The target is dihydrofolate reductase from Beutenbergiaceae.

Target sequence: MLGMVWAQTPAGTIAADGDLPWDVPEDFAHFRETVAGHPVIMGRTTWESMPPSMRPMPNSRSVVVTRNAEFEATGGEVVTSLEAALELLAEPADLEEVWVMGGGQIYAAALAYADELLVSEIDVEEPEGDLTPAPSIEEGSWREDTPNDIAGWRTSENGTRWRVRRWVRAGRP

Starting binder: LSDEEERRRLAGMTDSELMRFMKDYMRENRPRIEKLAANDEDNDAYGISGRENYADIFLSLQRAFSFMKLAALQ

This is the structural model for those sequences.
Amino acid sequence: MLGMVWAQTPAGTIAADGDLPWDVPEDFAHFRETVAGHPVIMGRTTWESMPPSMRPMPNSRSVVVTRNAEFEATGGEVVTSLEAALELLAEPADLEEVWVMGGGQIYAAALAYADELLVSEIDVEEPEGDLTPAPSIEEGSWREDTPNDIAGWRTSENGTRWRVRRWVRAGRP
Amino acid sequence: LSDEEERRRLAGMTDSELMRFMKDYMRENRPRIEKLAANDEDNDAYGISGRENYADIFLSLQRAFSFMKLAALQ
């Protein structure tokens, strides 16, 4: 199973003027619990953007995708394409979960292969400024399939409402 | 502080503290990260702008920071 995971406002905004327009620490815990122990796939510029103290990410295999086959990611595994990352990770059982974290080129490539999207919606007013959009969930290609036990709005300690929605490909049983 | 000492410090933070640390990191490093995203040689191959690449790196970093509490389990 290949999954993609992110957070946005209900209108699909992930950033305003390059800053995060919300403060929901509970979403951190949700993401961590979902992905912990499972391999993650990221692009080279995402790897390079992390502080050195976070490389490799704890308790998960980090697979770094770059066309530069000589790139060294100490503590991570380097491959030259998303397809090569998926081949590398197929050695575990084919039921094992794998999550894409991004950079932009990895998200664009992963949309062709992803089985599942986990999207946190953070119920804040749309911020002003230079808005950055989330990846598009194309209607007709994706069907919402949020499990009942996680469905619905939750309230953060700071009063902000947020929820998780799960999307699966339409036409896959 | 060494990378390992900082790793332990991050692992001891609450999620609220981690989110604040993340926001400070992203603000302080924004020019460097924007430059990395803009100069990414694969942008044209995937048909994305440097700005779109930055947005996706931004998403990835907020997710990566949440993982730092797992370092305390090692």

Every structure and binding effect described here is predicted by computation, not measured in a laboratory.

## Step 1: Positions 18 and 74

With L18A/Q74R, computed binding goes down relative to the starting design, our template for now. Binder residue 18, in helix 2, still meets target Phe28, but alanine offers that ring less nonpolar surface than leucine, a possible cost. The terminal residue only grazes target Asn59 either way. Neither mutation is kept.

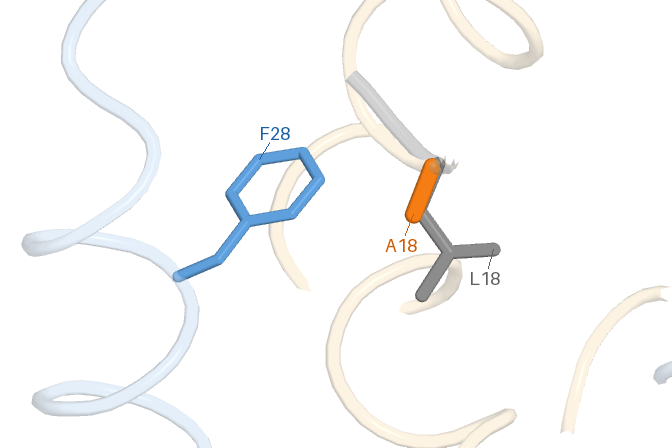
L18A beside target Phe28, with the old side chain gray, the new one orange and target residues blue. The close-ups each come from a single predicted structure, whose polar contacts are dashed; the text counts only contacts that most of the models share.

## Step 2: Positions 55 and 66

A55D/S66A leaves computed binding about level, so the template stays. In helix 4, Asp55 adds hydrogen bonds to target Thr132 and the Gly18 backbone, perhaps offset by the cost of shedding water from a charge. Ala66 keeps serine's contacts with target Phe28 and Arg32.

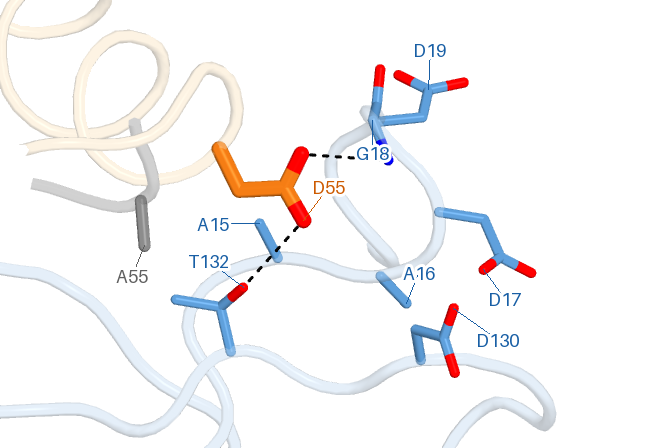
A55D with target Ala15, Gly18 and Thr132.

## Step 3: Positions 43 and 56

N43A/D56Y sends computed binding up and becomes the template. Asp56, in helix 4, lay against target Gly103, Gly104 and Tyr107. Tyrosine extends that reach to Ile14, Thr132, Ala134 and Pro135, and hydrogen-bonds to the Pro133 backbone. A ring plausibly suits this largely nonpolar pocket better than a charge. Ala43 merely brushes target Gln105, though its share cannot be separated.

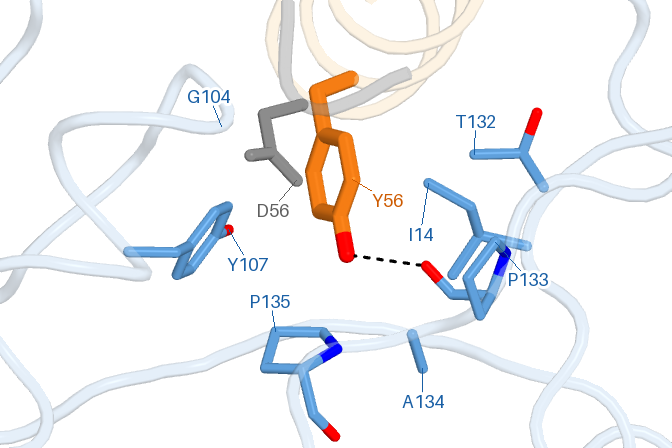
D56Y among target Ile14, Tyr107, Thr132, Pro133 and Pro135.

## Step 4: Positions 41 and 46

Computed binding hardly moves with E41P/Y46F, and the template stands. In helix 3, Pro41 gives up glutamate's salt bridge to target Arg44, while its backbone bonds to target Arg67. Phe46 keeps tyrosine's contacts with target Gln105 and Ala109 and adds Ala108, suggesting the hydroxyl is dispensable.

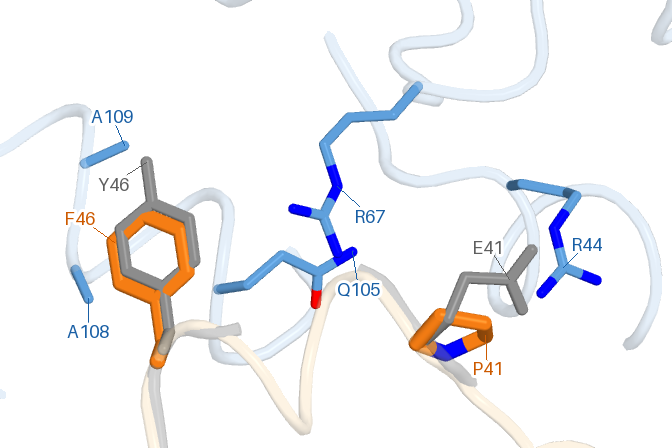
Y46F and E41P with target Arg44, Arg67, Gln105, Ala108 and Ala109.

## Step 5: Positions 43 and 67

A43F/F67Q makes no real difference to computed binding and is set aside. Phe43 gains a footing on target Gly43, Val65, Gln105 and Ile106. Gln67, in helix 4, loses phenylalanine's contacts with target Phe31 and Ala36 but hydrogen-bonds to the target's Arg32 backbone. The changes may cancel, or both may matter little.

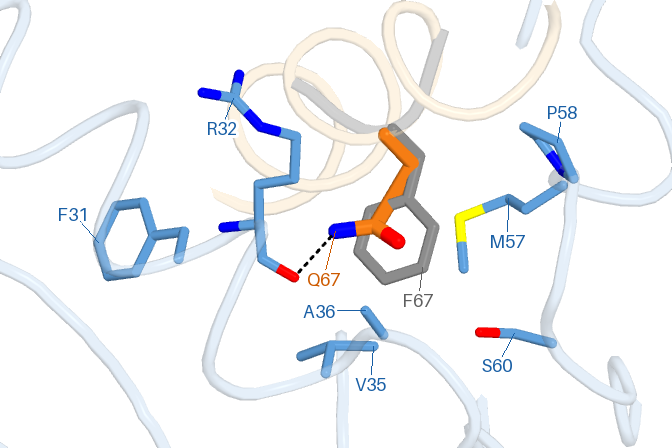
F67Q near target Phe31, Arg32, Val35, Met57 and Pro58.

## Step 6: Positions 48 and 52

After I48K/E52K, computed binding drops, and the template is unchanged. The binder's loop residue Ile48 rested on target Gly104 and Gln105, whereas lysine finds no lasting partner. Residue 52 still meets target Thr132, with its charge reversed. The lost packing or the added positive charge could be responsible.

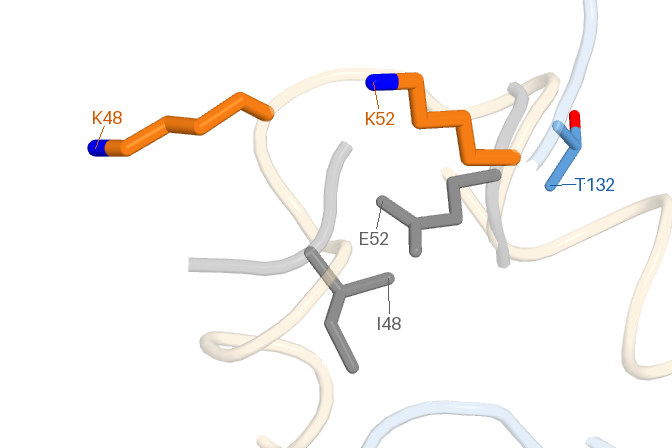
I48K and E52K with target Thr132, the old binder overlaid on the new pose.

## Step 7: Positions 18 and 69

L18P/K69E brings computed binding down sharply and is discarded. Glu69 looks attractive, replacing a like-charge encounter with target Arg32 by a salt bridge. But proline lacks the backbone NH a helix needs, and although Pro18 still touches target Phe28, nearby binder Asp15 loses its hold on target Phe28 and Arg32. A distorted helix 2 is the likely explanation.

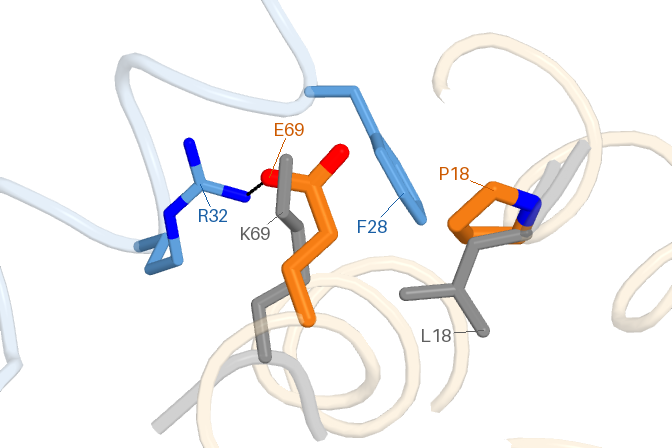
K69E and L18P with target Phe28 and Arg32.

## Step 8: Positions 43 and 67

For A43N/F67M, computed binding holds steady, and we keep the template. Asn43 makes no stable contact where alanine made only a faint one. Met67 covers nearly the same patch as phenylalanine, including target Phe31, Val35 and Met57, so an aromatic ring seems unnecessary here.

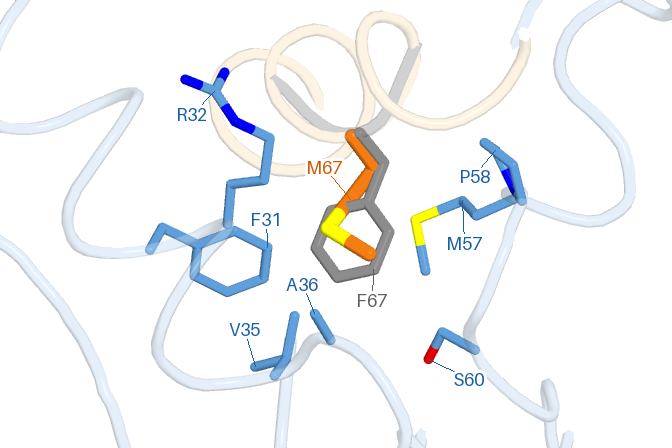
F67M against target Phe31, Val35, Met57 and Pro58.

## Step 9: Positions 60 and 74

S60T/Q74V yields about the same computed binding and is not adopted. Thr60, in helix 4, preserves serine's hydrogen bond to the target's Met101 backbone, and its extra methyl is accommodated as it meets target Thr46 and Met101. Val74, like glutamine, stays at the fringe.

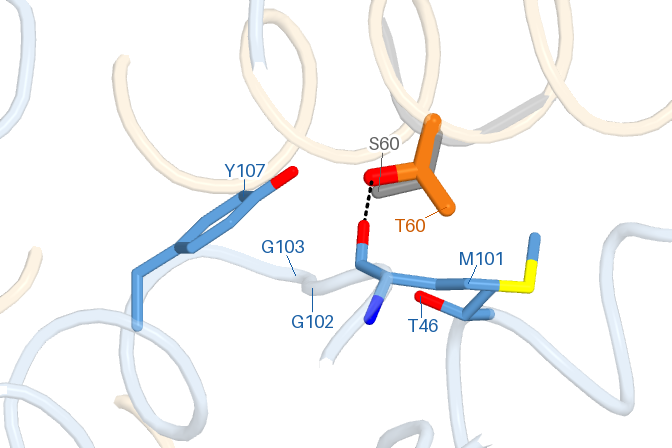
S60T beside target Thr46 and Met101.

## Step 10: Positions 23 and 63

Computed binding rises with K23R/R63G, giving a new template. In helix 2, Arg23 keeps lysine's salt bridge to target Asp23 and adds hydrogen bonds to the backbone of target Leu20 and Trp22. In helix 4, Gly63 abandons arginine's bonds to target Trp6 and Asp27 and only skims Phe31. Burying a bulky charge there may have cost more than it returned, but contacts alone do not settle which mutation helps.

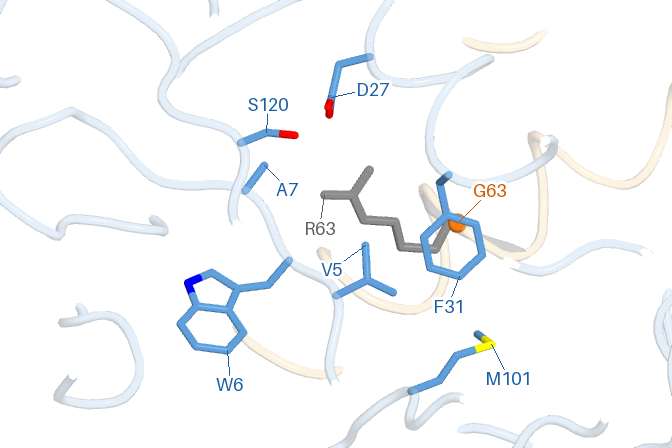
R63G near target Trp6, Asp27 and Phe31.

## Step 11: Positions 23 and 67

R23K/F67L leaves computed binding essentially unchanged, so the template remains. Lys23 retains the bond to target Trp22 but loses those to Leu20 and Asp23. Leu67 keeps most of phenylalanine's patch, apart from target Phe31. This hints that Gly63 mattered in step 10, unless leucine is masking a loss here.

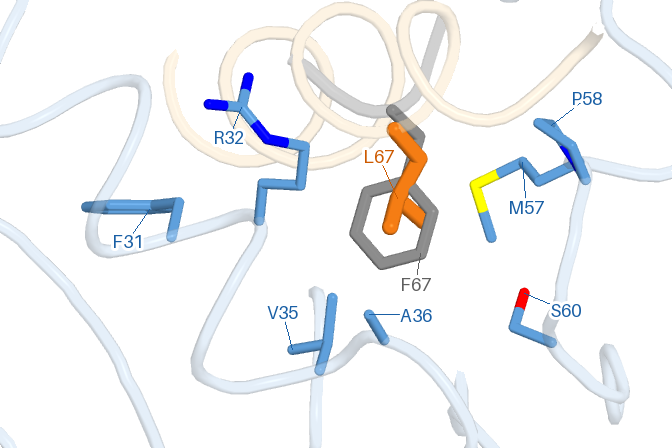
F67L with target Phe31, Arg32, Val35, Met57 and Pro58.

## Step 12: Positions 56 and 70

Y56A/L70V lowers computed binding and is dropped. Ala56 reaches only target Gly103 and Tyr107, vacating the rest of tyrosine's pocket and losing the bond to Pro133. Val70, late in helix 4, also lets go of target Pro58. Both side chains shrink, but position 56 gives up much more contact.

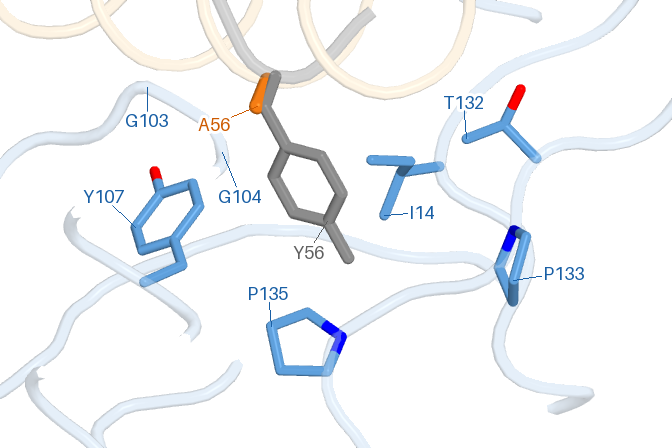
Y56A among target Ile14, Gly103, Tyr107 and Pro133.

## Step 13: Positions 32 and 74

With R32H/Q74Y, computed binding stays where it was, as does the template. The binder's Arg32 bonded to the backbone of target Glu48, and the shorter histidine makes no lasting contact. Tyr74 goes beyond glutamine's contact with target Pro58, adding backbone hydrogen bonds to Met54 and Pro56. One change may compensate for the other.

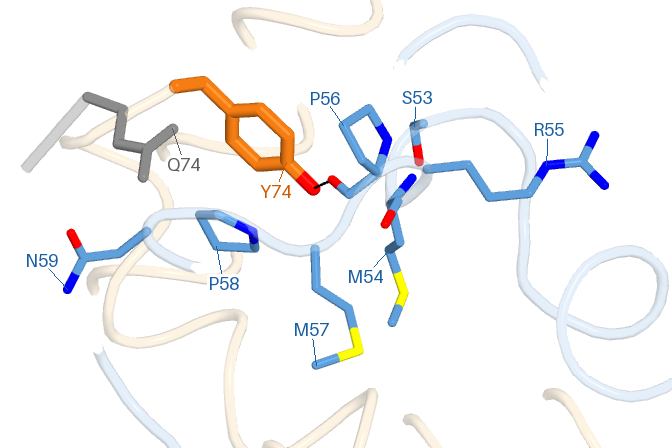
Q74Y beside target Met54, Pro56 and Pro58.

## Step 14: Positions 56 and 66

Down goes computed binding with Y56A/S66A, and the template is retained. Ala66 preserves serine's contacts, as in step 2, while Ala56 again leaves the pocket by target Ile14 and Pro135 unfilled. Together with step 12, this points strongly to the value of Tyr56.

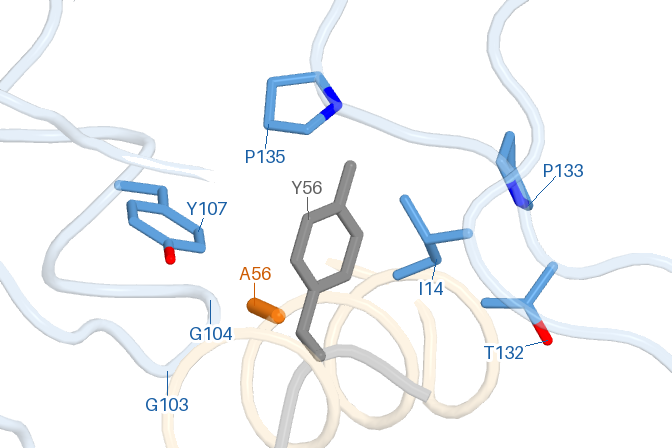
Y56A with target Ile14, Tyr107, Pro133 and Pro135.

## Step 15: Positions 30 and 59

R30M/L59V reduces computed binding and is not carried forward. Arg30, in helix 2, formed a salt bridge with target Asp19 and a hydrogen bond to the Asp17 backbone, and methionine replaces neither. Val59, in helix 4, still meets target Ile14 but falls short of Leu20. Either loss could explain the decline.

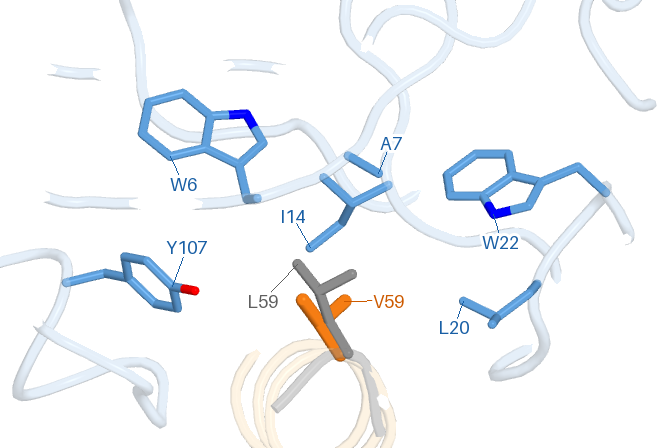
L59V near target Ile14 and Leu20.

## Step 16: Positions 53 and 67

N53Q/F67L takes computed binding up and becomes the template. Gln53, early in helix 4, keeps asparagine's bond to the target's Gly104 backbone, and its longer side chain adds hydrogen bonds to target Thr45 and Gln105. Leu67 covers less than phenylalanine, retaining target Arg32, Val35 and Met57. Glutamine is the likelier contributor, though it is never tested alone.

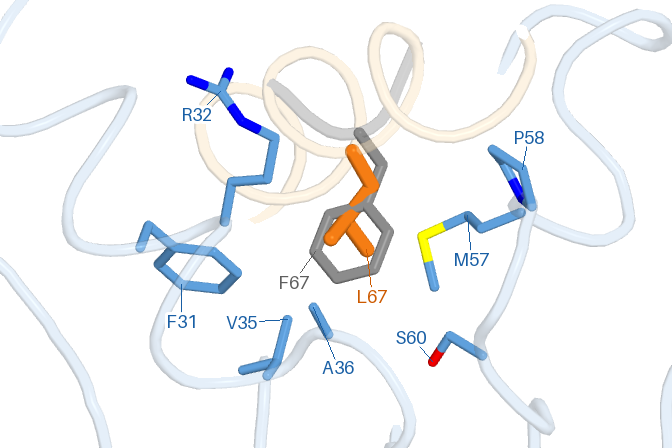
F67L against target Arg32, Val35 and Met57.

## Step 17: Positions 7 and 33

Computed binding falls with R7L/I33N, so the template holds. Arg7, in helix 1, hydrogen-bonded to the backbone of target Ser53, which a leucine side chain cannot do. Asn33, in helix 2, still meets target Ser49 but puts a polar amide where isoleucine offered nonpolar packing. Both may contribute.

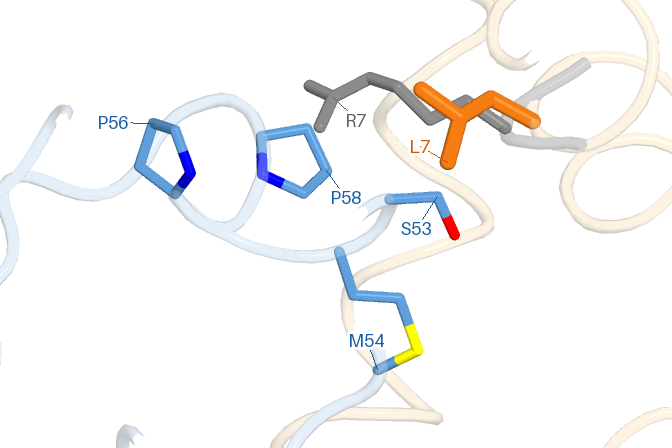
R7L near target Ser53 and Pro56.

## Step 18: Positions 41 and 57

E41T/I57S moves computed binding down and is left behind. Thr41 keeps the backbone bond to target Arg67. Ile57, in helix 4, sat against target Thr45, which the smaller serine hardly reaches, and binder Asp40 and Gln53 also lose interactions with that threonine. Loosened packing there is a plausible cause.

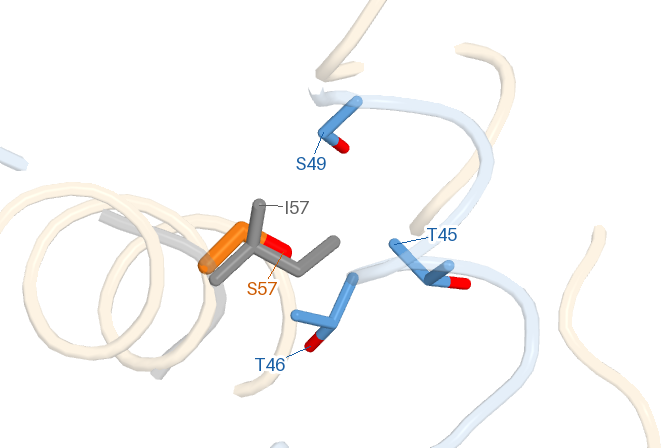
I57S with target Thr45, Thr46 and Ser49.

## What the target wants

The best design comes from step 16 and carries K23R/N43A/N53Q/D56Y/R63G/F67L. Its computed binding is far above that of the start, and its interface is predicted with confidence.

Final binder: LSDEEERRRLAGMTDSELMRFMRDYMRENRPRIEKLAANDEDADAYGISGREQYAYIFLSLQGAFSLMKLAALQ

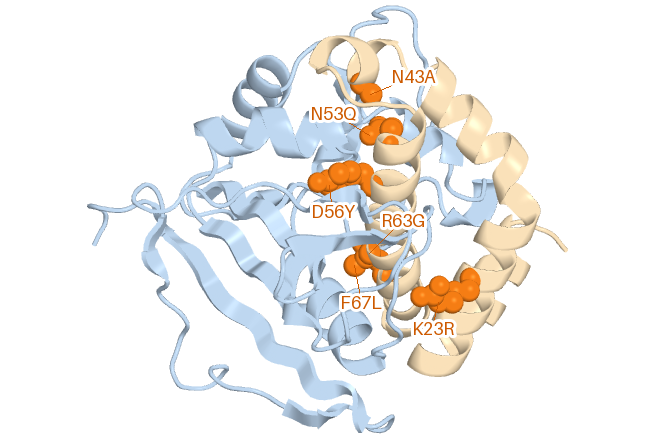
The final complex, with the target pale blue, the binder pale orange and side chains that differ from the start as orange spheres.

The predictions favor an interface built around binder helix 4. The clearest preference is tyrosine at 56, filling the pocket by target Ile14, Tyr107 and Pro135 and bonding to the Pro133 backbone. With less certainty, since mutations come in pairs, they favor glutamine at 53 to reach target Thr45 and Gln105, glycine over arginine at 63, and full-sized nonpolar side chains at 48, 57 and 59. Position 60 accepts serine or threonine for the bond to target Met101, and 67 tolerates several side chains.

From the binder's first two helices, the predictions favor leucine at 18 against target Phe28, isoleucine at 33, arginines at 7 and 30 for the target's backbone and Asp19, and a positive residue at 23. Positions 43 and 74 appear permissive. They argue against proline within helix 2, shrinking the nonpolar anchors, and lysines at 48 and 52 together. An added hydrogen bond or salt bridge does not by itself ensure better computed binding.